# Designing a minibinder for an RpiR family regulator

The target is an RpiR family transcriptional regulator from Enterobacterales, possibly just one domain of it.

Target sequence: MNFKQVFSQADLSKTDLAILNCILDNPDACIDEGIRALSARCYSSPSTVVRLAKKLGFRGYLELVYFIKFNLAMAPAYLAEKSAPVAVSVQQQAQFLDLLDEGKILIHGSGFSQLVAQYMYNKFMTLGIDSYLSLWPDFDILDRETRFRFNMVIVISKSGNSGSALNWSEAVKRNDIRLAAFCGDGDSPLAQQADMSFIYEDRKKYDHDIYYPNPFFGHCLLGFENLIKAWFERRSR

Starting binder: SFYHKLMKQLTPAEQEDFHRKIEEIFYKAKRDRKDYKDDDDMMEAIRDAAEKNFPDLFKKFSDDDKKEFYKYLLLLKDHFEDL

Predicted structure:
């Protein structure tokens, strides 16, 4: 990485370049461990690191680390690799598209995935696809209705391991309803139990750090629109 | 379910108010997660905030209703962990 070109407005010392390379090598460790641990690894001090961040126009250490992560370490390769689902089978995609035409669909998202569920619901309304939006845990809805009311349940869950996701997986199984999962972990219980799994790999496992940038939800929206494109392409034949 | 029973008792405006206030309570608690010793401490604060925000609802709750409501709040903890 040519940091002198990236930060052309600043004079970078050998010490500055060493610190910047330490951050570039593992930005996530720098976020998780903090400035004292990074400073120790780079044979430097927290005050030196803060001065570097300010010299480069950042308000502090974390702003510098996030800039390097998203603009230098990850941006081109990460966005390109994660704009489509990981390893989706042709059979699972075809099954999902068939079920969009065959009946009523229940859509559930947990946490921030509620917004993805809302997007899908609104999109289905414009397409004339019959759906029901369930934003709040109400798992016995499938028991209260006959199974013929819902043809498929879509669950969006970043971890695929929340109590909400596991409750939906259990509810669909006891009612013999097909499950489509949109999740960030192909090894999760939800993904393993689903009939169709659309995986947008999420490398961050720190759920208590909600201010940390995470492209998973954006990838779900893009992946869903790609499925809608495939649905139109099938229908136009 | 308790959620289904509760929603049937509420007008659409009351349902919207319930959802909005519960979301605000949980997102604030998640933002401030470091201020709590553990999840039990956080859930106690969430329970207290819910009681404060829904006094008329809690007046109408039986002891069993309160128990079911707190069970639902625990379920929502898992629901709001997936951020």
């Amino acid at each position: 990485m040519n940091f002198k070109q990236v930060f052309s407005q600043a004079d970078l010392s050998k010490t500055d370049l060493a610190i910047l390379n330490c951050i570039l090598d593992n930005p996530d460790a720098c976020i998780d461990e903090g400035i004292r641990a990074l400073s120790a690894r780079c044979y430097s001090s927290p005050s030196t690191v803060v001065r570097l961040a300010k010299k480069l126009g950042f308000r502090g250490y974390l702003e510098l680390v996030y800039f390097i992560k998203f603009n230098l370490a990850m941006a081109p390769a990460y966005l390109a690799e994660k704009s489509a689902p990981v390893a989706v089978s042709v059979q699972q995609q075809a099954q999902f598209l068939d079920l969009l035409d065959e009946g009523k669909i229940l859509i559930h998202g947990s946490g921030f995935s509620q917004l993805v569920a809302q997007y899908m619901y609104n999109k289905f309304m414009t397409l004339g696809i019959d759906s029901y939006l369930s934003l709040w845990p109400d798992f016995d809805i499938l028991d209260r209705e006959t199974r013929f009311r819902f043809n498929m349940v879509i669950v969006i869950s970043k971890s695929g391991n929340s109590g909400s996701a596991l409750n939906w997986s259990e509810a669909v199984k006891r009612n013999d309803i097909r499950l489509a999962a949109f999740c960030g972990d192909g090894d999760s219980p939800l993904a393993q139990q689903a009939d169709m799994s659309f995986i947008y790999e999420d490398r961050k496992k720190y759920d208590h750090d909600i201010y940390y940038p995470n492209p998973f939800f954006g990838h779900c929206l893009l992946g869903f629109e790609n499925l809608i494109k495939a649905w139109f392409e099938r229908r136009s034949r | 379910s308790f959620y289904h029973k509760l929603m049937k008792q509420l007008t659409p405006a009351e349902q919207e108010d319930f959802h909005r206030k519960i979301e605000e309570i949980f997102y604030k608690a998640k933002r401030d997660r470091k201020d709590y010793k553990d999840d039990d401490d956080m859930m106690e604060a969430i329970r207290d905030a819910a009681e404060k925000n829904f006094p008329d609802l809690f007046k109408k709750f039986s002891d069993d209703d309160k128990k079911e409501f707190y069970k639902y709040l625990l379920l929502l903890k898992d629901h709001f962990e997936d951020l």

All structures and binding outcomes here are computed predictions, not laboratory measurements.

## Helices 1 and 2 of the binder

The first mutant carries H4->R in helix 1, where histidine rests against the target's R144. Next to the incumbent, the best design so far, it is predicted to bind worse. Arginine forms salt bridges with the target's D138 and D140, but the backbone of binder S1 loses its hydrogen bond to D140. The new charge may compete with S1 and sit poorly near R144.

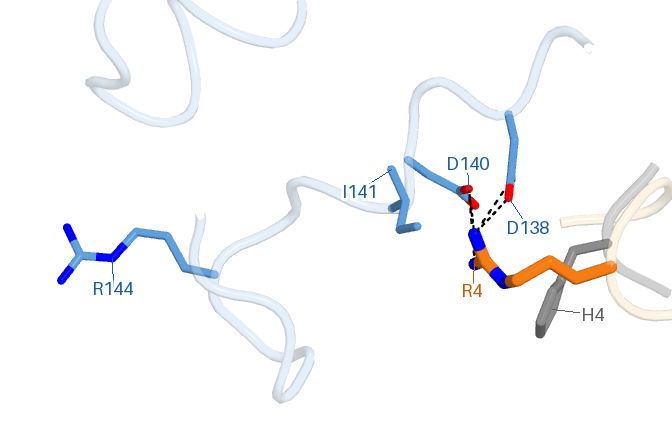
H4->R near target D138, D140 and R144, with the old side chain gray, the new one orange and target residues blue. The close-ups each come from a single predicted structure, whose polar contacts are dashed; the text goes by what most predictions agree on, which may be fewer bonds.

I22->L changes a helix 2 residue that lies against the target's W136. With this edit, the binder is expected to hold the target about as firmly. Leucine keeps the contact, suggesting that the tryptophan accepts either hydrophobic shape. The starting design remains the incumbent.

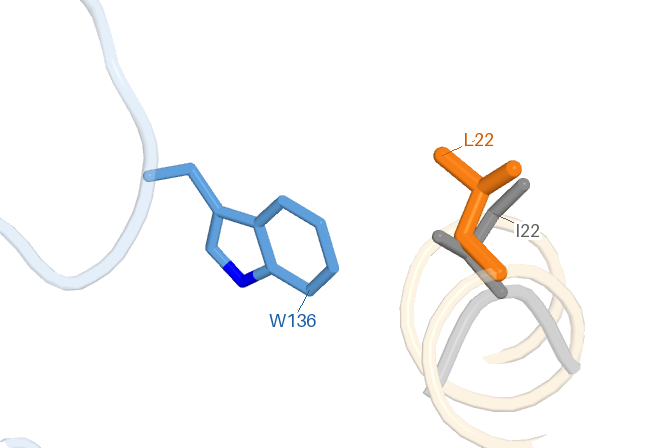
I22->L beside target W136.

## The binder's tail and the W136 patch

D82->H alters the C-terminal tail, where aspartate hydrogen-bonds to the target's S110 and S157 and to the backbone of K158 and S159. The edit may render the binder less potent at binding, by prediction. Histidine only grazes this pocket, and neighboring binder residues lose backbone hydrogen bonds. A compact carboxylate probably suits these hydroxyls and amides better than a ring does.

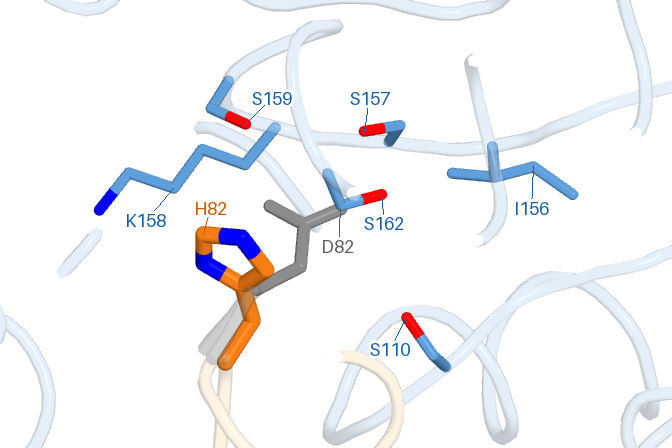
D82->H near target S110, S157, K158 and S159.

L76->M replaces a helix 5 leucine that sits on the target's W136 and P137. Beside the incumbent, this mutant is modelled to bind worse. Methionine touches both residues too, so the contacts offer little explanation. Branched leucine may simply fit more snugly.

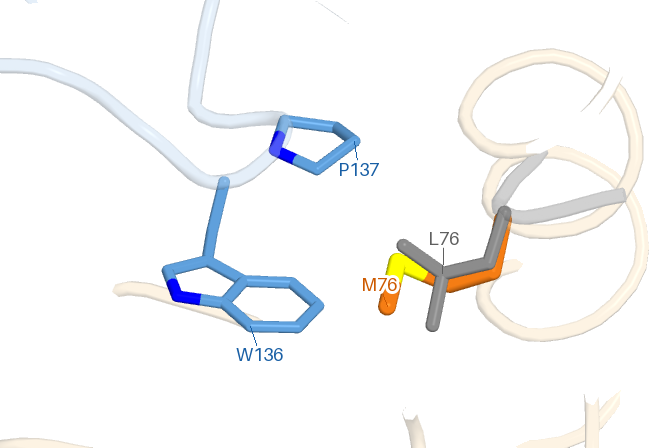
L76->M against target W136 and P137.

The next mutant combines H4->Y, facing the target's R144, with E23->Q, where glutamate lies along the target's W136. The binder is predicted to hold on about as firmly, and the incumbent stays. Tyrosine keeps the R144 contact, while glutamine only brushes W136 and Q114. Unless the edits offset each other, position 4 accepts another flat ring, and position 23 needs no charge.

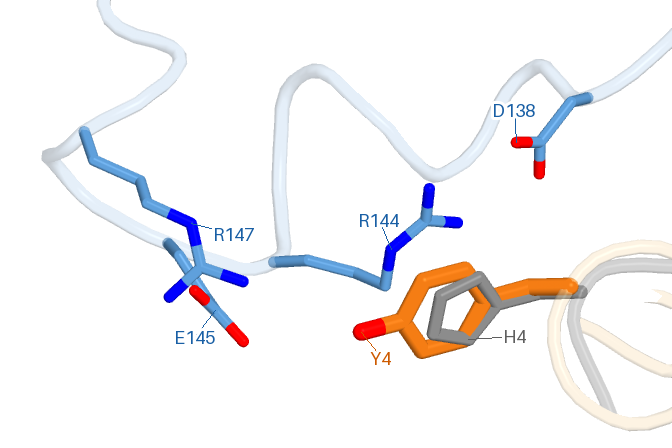
H4->Y near target D138, R144 and E145.

## The binder's body and the end of helix 5

F54->L changes a loop residue with no lasting target contact. The computed result is a binder more potent than the incumbent. Leucine also stays clear of the target, though binder H79 gains a hydrogen bond to the target's S164 and binder D78 eases away from G163. The benefit is presumably indirect, perhaps through the binder's own packing. This mutant becomes the incumbent.

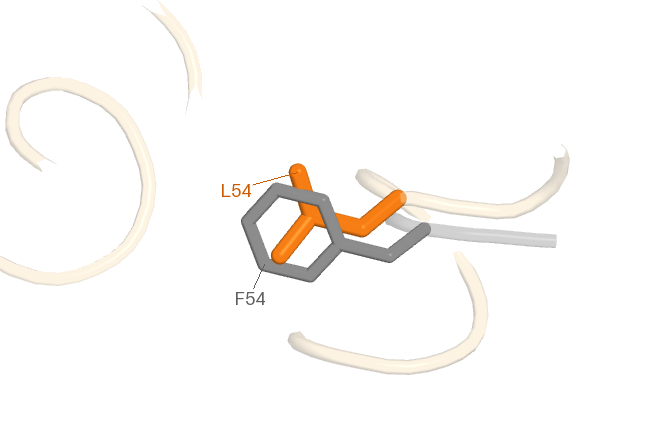
F54->L, with no target residue close enough to draw.

K30->D and D78->T come together. The lysine, in helix 2, skims the target's I210, and the aspartate, in helix 5, skims S162 and G163. Next to the incumbent, the mutant is predicted to bind far worse. D30 makes no stable contact, and T78 remains peripheral. Binder Y27 leaves the target's F112, and binder H79 loses its hydrogen bonds to G111 and Q114. Either edit could be shifting these neighbors.

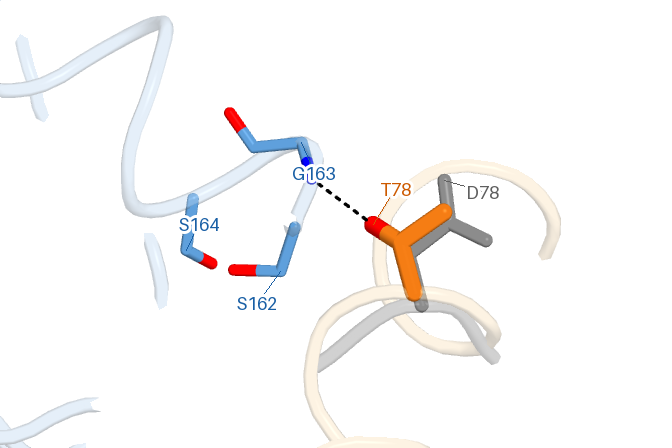
D78->T near target S162, G163 and S164.

F80->I replaces a ring lying on the target's W136, while D82->S replaces the carboxylate bonded to the target's S110, S157 and S159. With both, the binder is expected to hold the target much less firmly. No reliable bound arrangement emerges. Losing aromatic surface or the polar anchor could each be responsible.

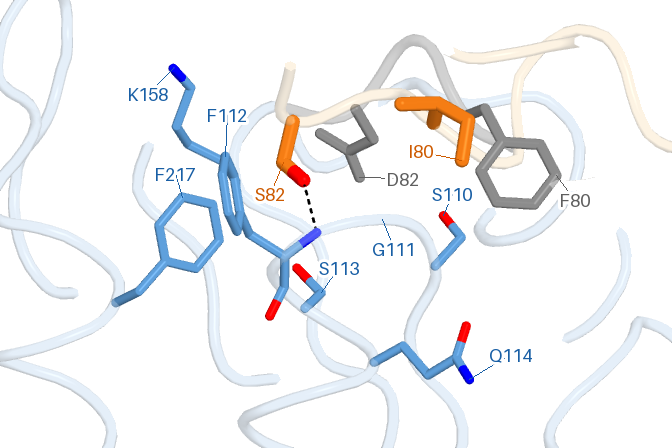
D82->S and F80->I near target S110, F112, Q114 and K158.

D64->K reverses a charge on helix 5 at a position with no regular target contact. The modelled binder is about as potent as the incumbent, which is kept. Lysine makes no contact either, so charge here probably matters little.

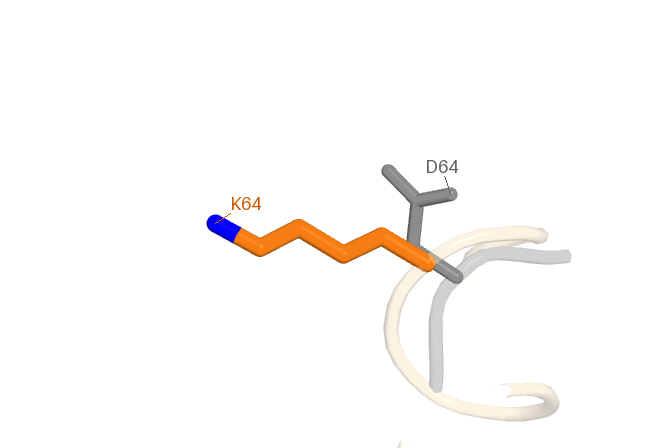
D64->K, with no target residue within drawing range.

L83->W enlarges the binder's terminal residue, which nestles against the target's G111, F112 and I210. Compared with the incumbent, predicted binding is far worse. Tryptophan still reaches F112 and I210, and its backbone bonds to S113 and K158. However, binder Y27 comes off F112, and binder H79 loses its bonds to G111 and Q114. The bulky ring seems to displace its neighbors.

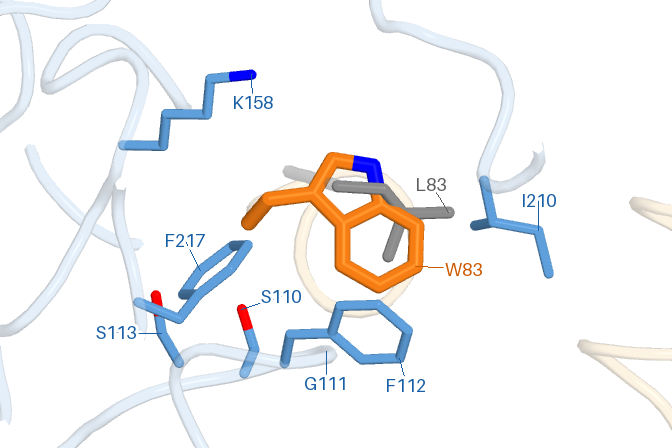
L83->W near target G111, F112, S113 and I210.

## Around W136 and the serine pocket

Y3->F removes the hydroxyl from a ring touching the target's W136 and D138, and F80->V shrinks another partner of W136. With these edits, the computed hold on the target is much weaker. The binder has no dependable placement. Both mutants that put a small branched residue at position 80 fare badly, which suggests the ring matters, but neither isolates it.

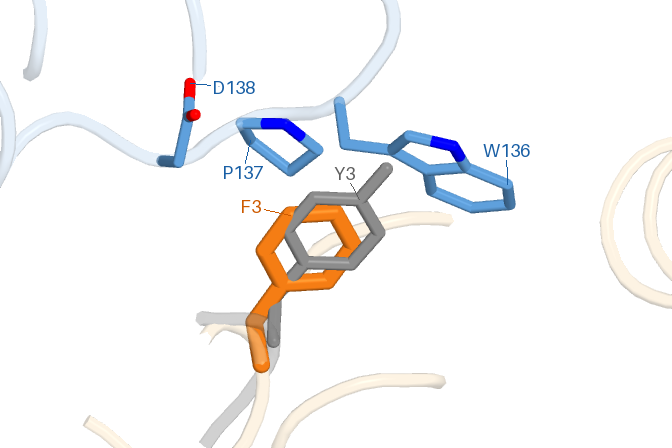
Y3->F near target W136, P137 and D138.

H19->Y and E23->P change helix 2 residues that both lean on the target's W136. The pair is predicted to make the binder far less potent. Both replacements still touch W136 and binder F18 joins them, while binder D82 loses a hydrogen bond to the target's S159. Proline lacks the amide hydrogen a helix needs and may distort helix 2, though tyrosine could also contribute.

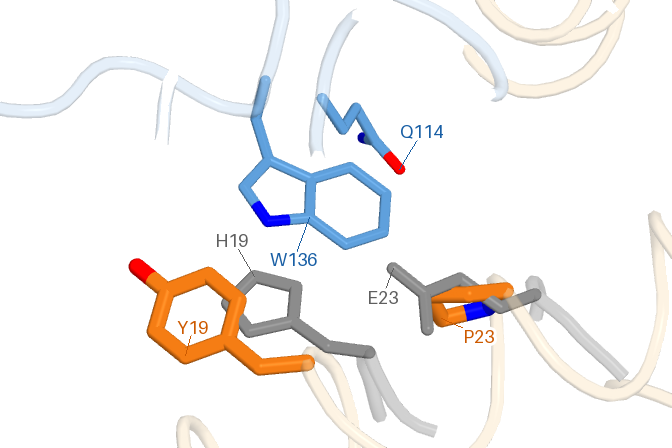
E23->P and H19->Y near target Q114 and W136.

S1->E changes the N-terminal residue, which hydrogen-bonds to the target's D138 and D140. It comes with L76->F, on the target's W136 and P137. Next to the incumbent, this mutant is expected to bind far worse. Its position on the target is uncertain. Glutamate may be repelled by the aspartates, or phenylalanine may crowd the leucine's space.

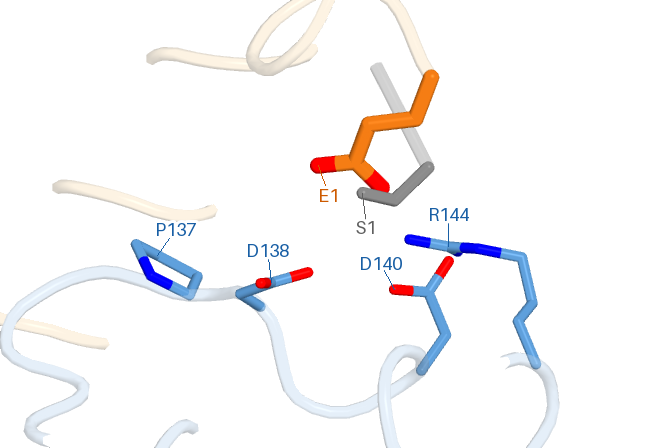
S1->E near target D138, D140 and R144.

R31->W replaces a helix 2 arginine that grazes the target's I210 and Y211, and D82->N neutralizes the aspartate in the target's serine pocket. The modelled binder holds on much less firmly. W31 finds no lasting contact, and N82 retains only a hydrogen bond to S159. Binder D78 gains bonds to the backbone of the target's G163 and S164. The pocket appears to want a carboxylate, consistent with the histidine and serine mutants, although W31 may share the blame.

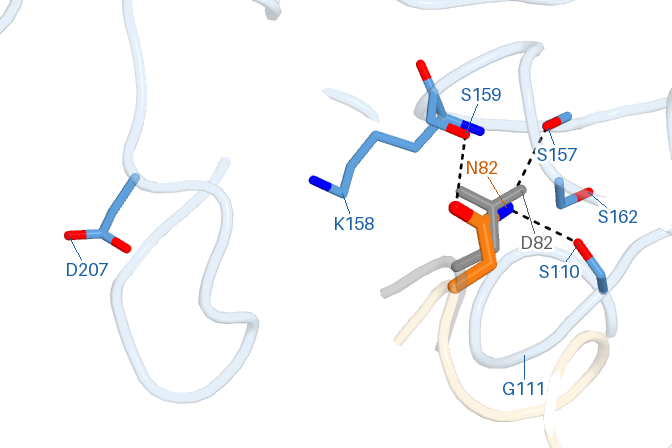
D82->N near target S110, S157, K158 and S159.

## The N-terminus and the helical face

S1->N is tried alone. Serine bonds to the target's D138 and, through its backbone, to D140. The edit is predicted to leave the binder far less potent. Asparagine hydrogen-bonds to both aspartates, but the backbone bond disappears, and distant binder D82 loses bonds to the target's S157 and S159. The local contacts hardly explain so large a drop; a bigger residue may shift how the whole binder sits.

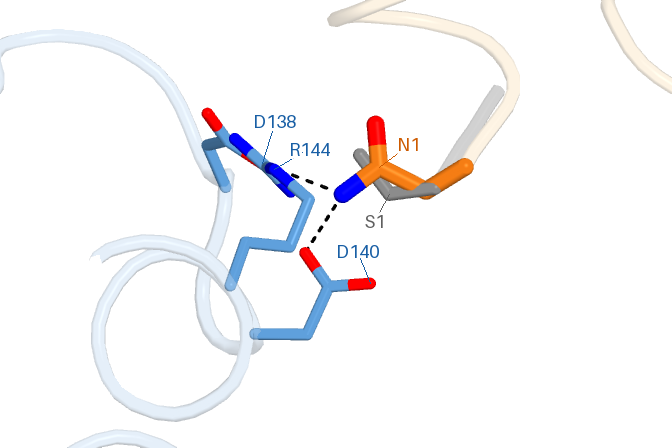
S1->N near target D138, D140 and R144.

E23->I, against the target's W136, is paired with Y72->M in helix 5, where tyrosine covers the target's P137 and hydrogen-bonds to its backbone. Relative to the incumbent, computed binding is far worse. No trustworthy complex is obtained. Methionine offers neither the ring nor the hydroxyl, a plausible cause, but isoleucine's part cannot be separated.

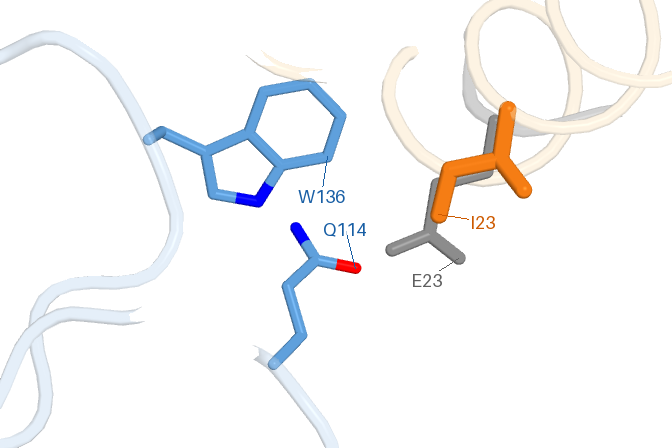
E23->I near target Q114 and W136.

I22->M and K30->L both lie in helix 2, where isoleucine contacts the target's W136 and lysine just reaches I210. With them, the binder is predicted to hold the target more firmly. Methionine stays on W136, leucine only brushes I210, and binder D82 loses a bond to the backbone of the target's K158. These contacts do not explain the gain. Methionine may mold to the tryptophan, or leucine may suit the nonpolar surroundings. Both edits enter the new incumbent.

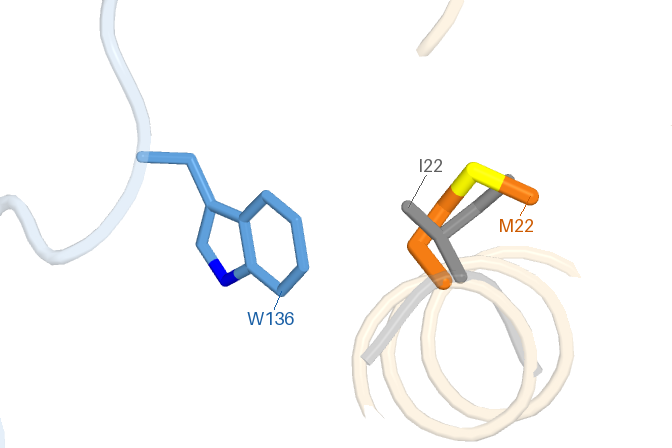
I22->M beside target W136.

S1->R replaces the serine bonded to the target's D138 and D140, while E81->P changes a helix 5 residue with no consistent target contact. The pair may render the binder far less potent, according to the prediction. No convincing bound position is found. Arginine could be too large despite its complementary charge, or proline could bend the backbone leading into binder D82.

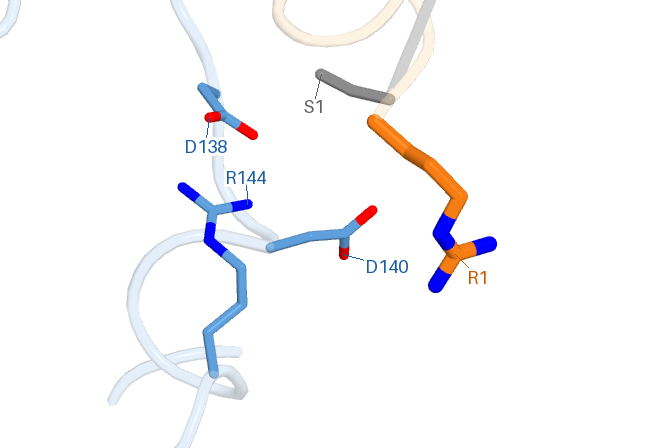
S1->R near target D138, D140 and R144.

## What the target wants

The best design carries F54->L, I22->M and K30->L. It is predicted to bind far better than the start, with a confidently modelled interface.

Final binder: SFYHKLMKQLTPAEQEDFHRKMEEIFYKALRDRKDYKDDDDMMEAIRDAAEKNLPDLFKKFSDDDKKEFYKYLLLLKDHFEDL

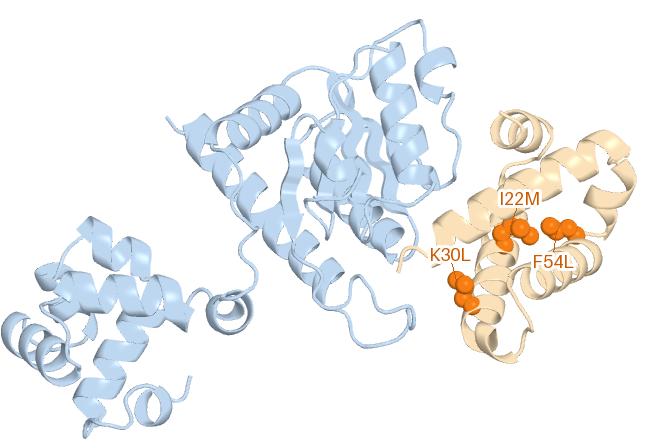
The whole final complex, with the target pale blue, the binder pale orange and side chains that differ from the start as orange spheres.

The predictions favor a close-fitting cover over the target's W136 and P137, supplied by binder Y3, H19, M22, E23, Y72, L76 and F80. Position 22 accepts several aliphatic side chains, while 76 prefers leucine. The rings at 72 and 80 look worth keeping, though they are changed only alongside other edits.

At the tail, the models favor aspartate at binder position 82 for the target's serine pocket and leucine at 83 against F112 and I210. Favored designs also keep binder H79 bonded to the target's G111 and Q114, and binder Y27 on F112. At the other end, they have a small serine at position 1 for the target's D138 and D140, and histidine or tyrosine at 4 against R144.

The predictions argue against larger residues at binder positions 1 and 83, arginine at 4, replacing D82 and, more tentatively, proline in the contacting helices. New salt bridges or hydrogen bonds do not guarantee a gain. The predicted improvements come from hydrophobic substitutions in the binder's body and helix 2 that leave the main anchors in place.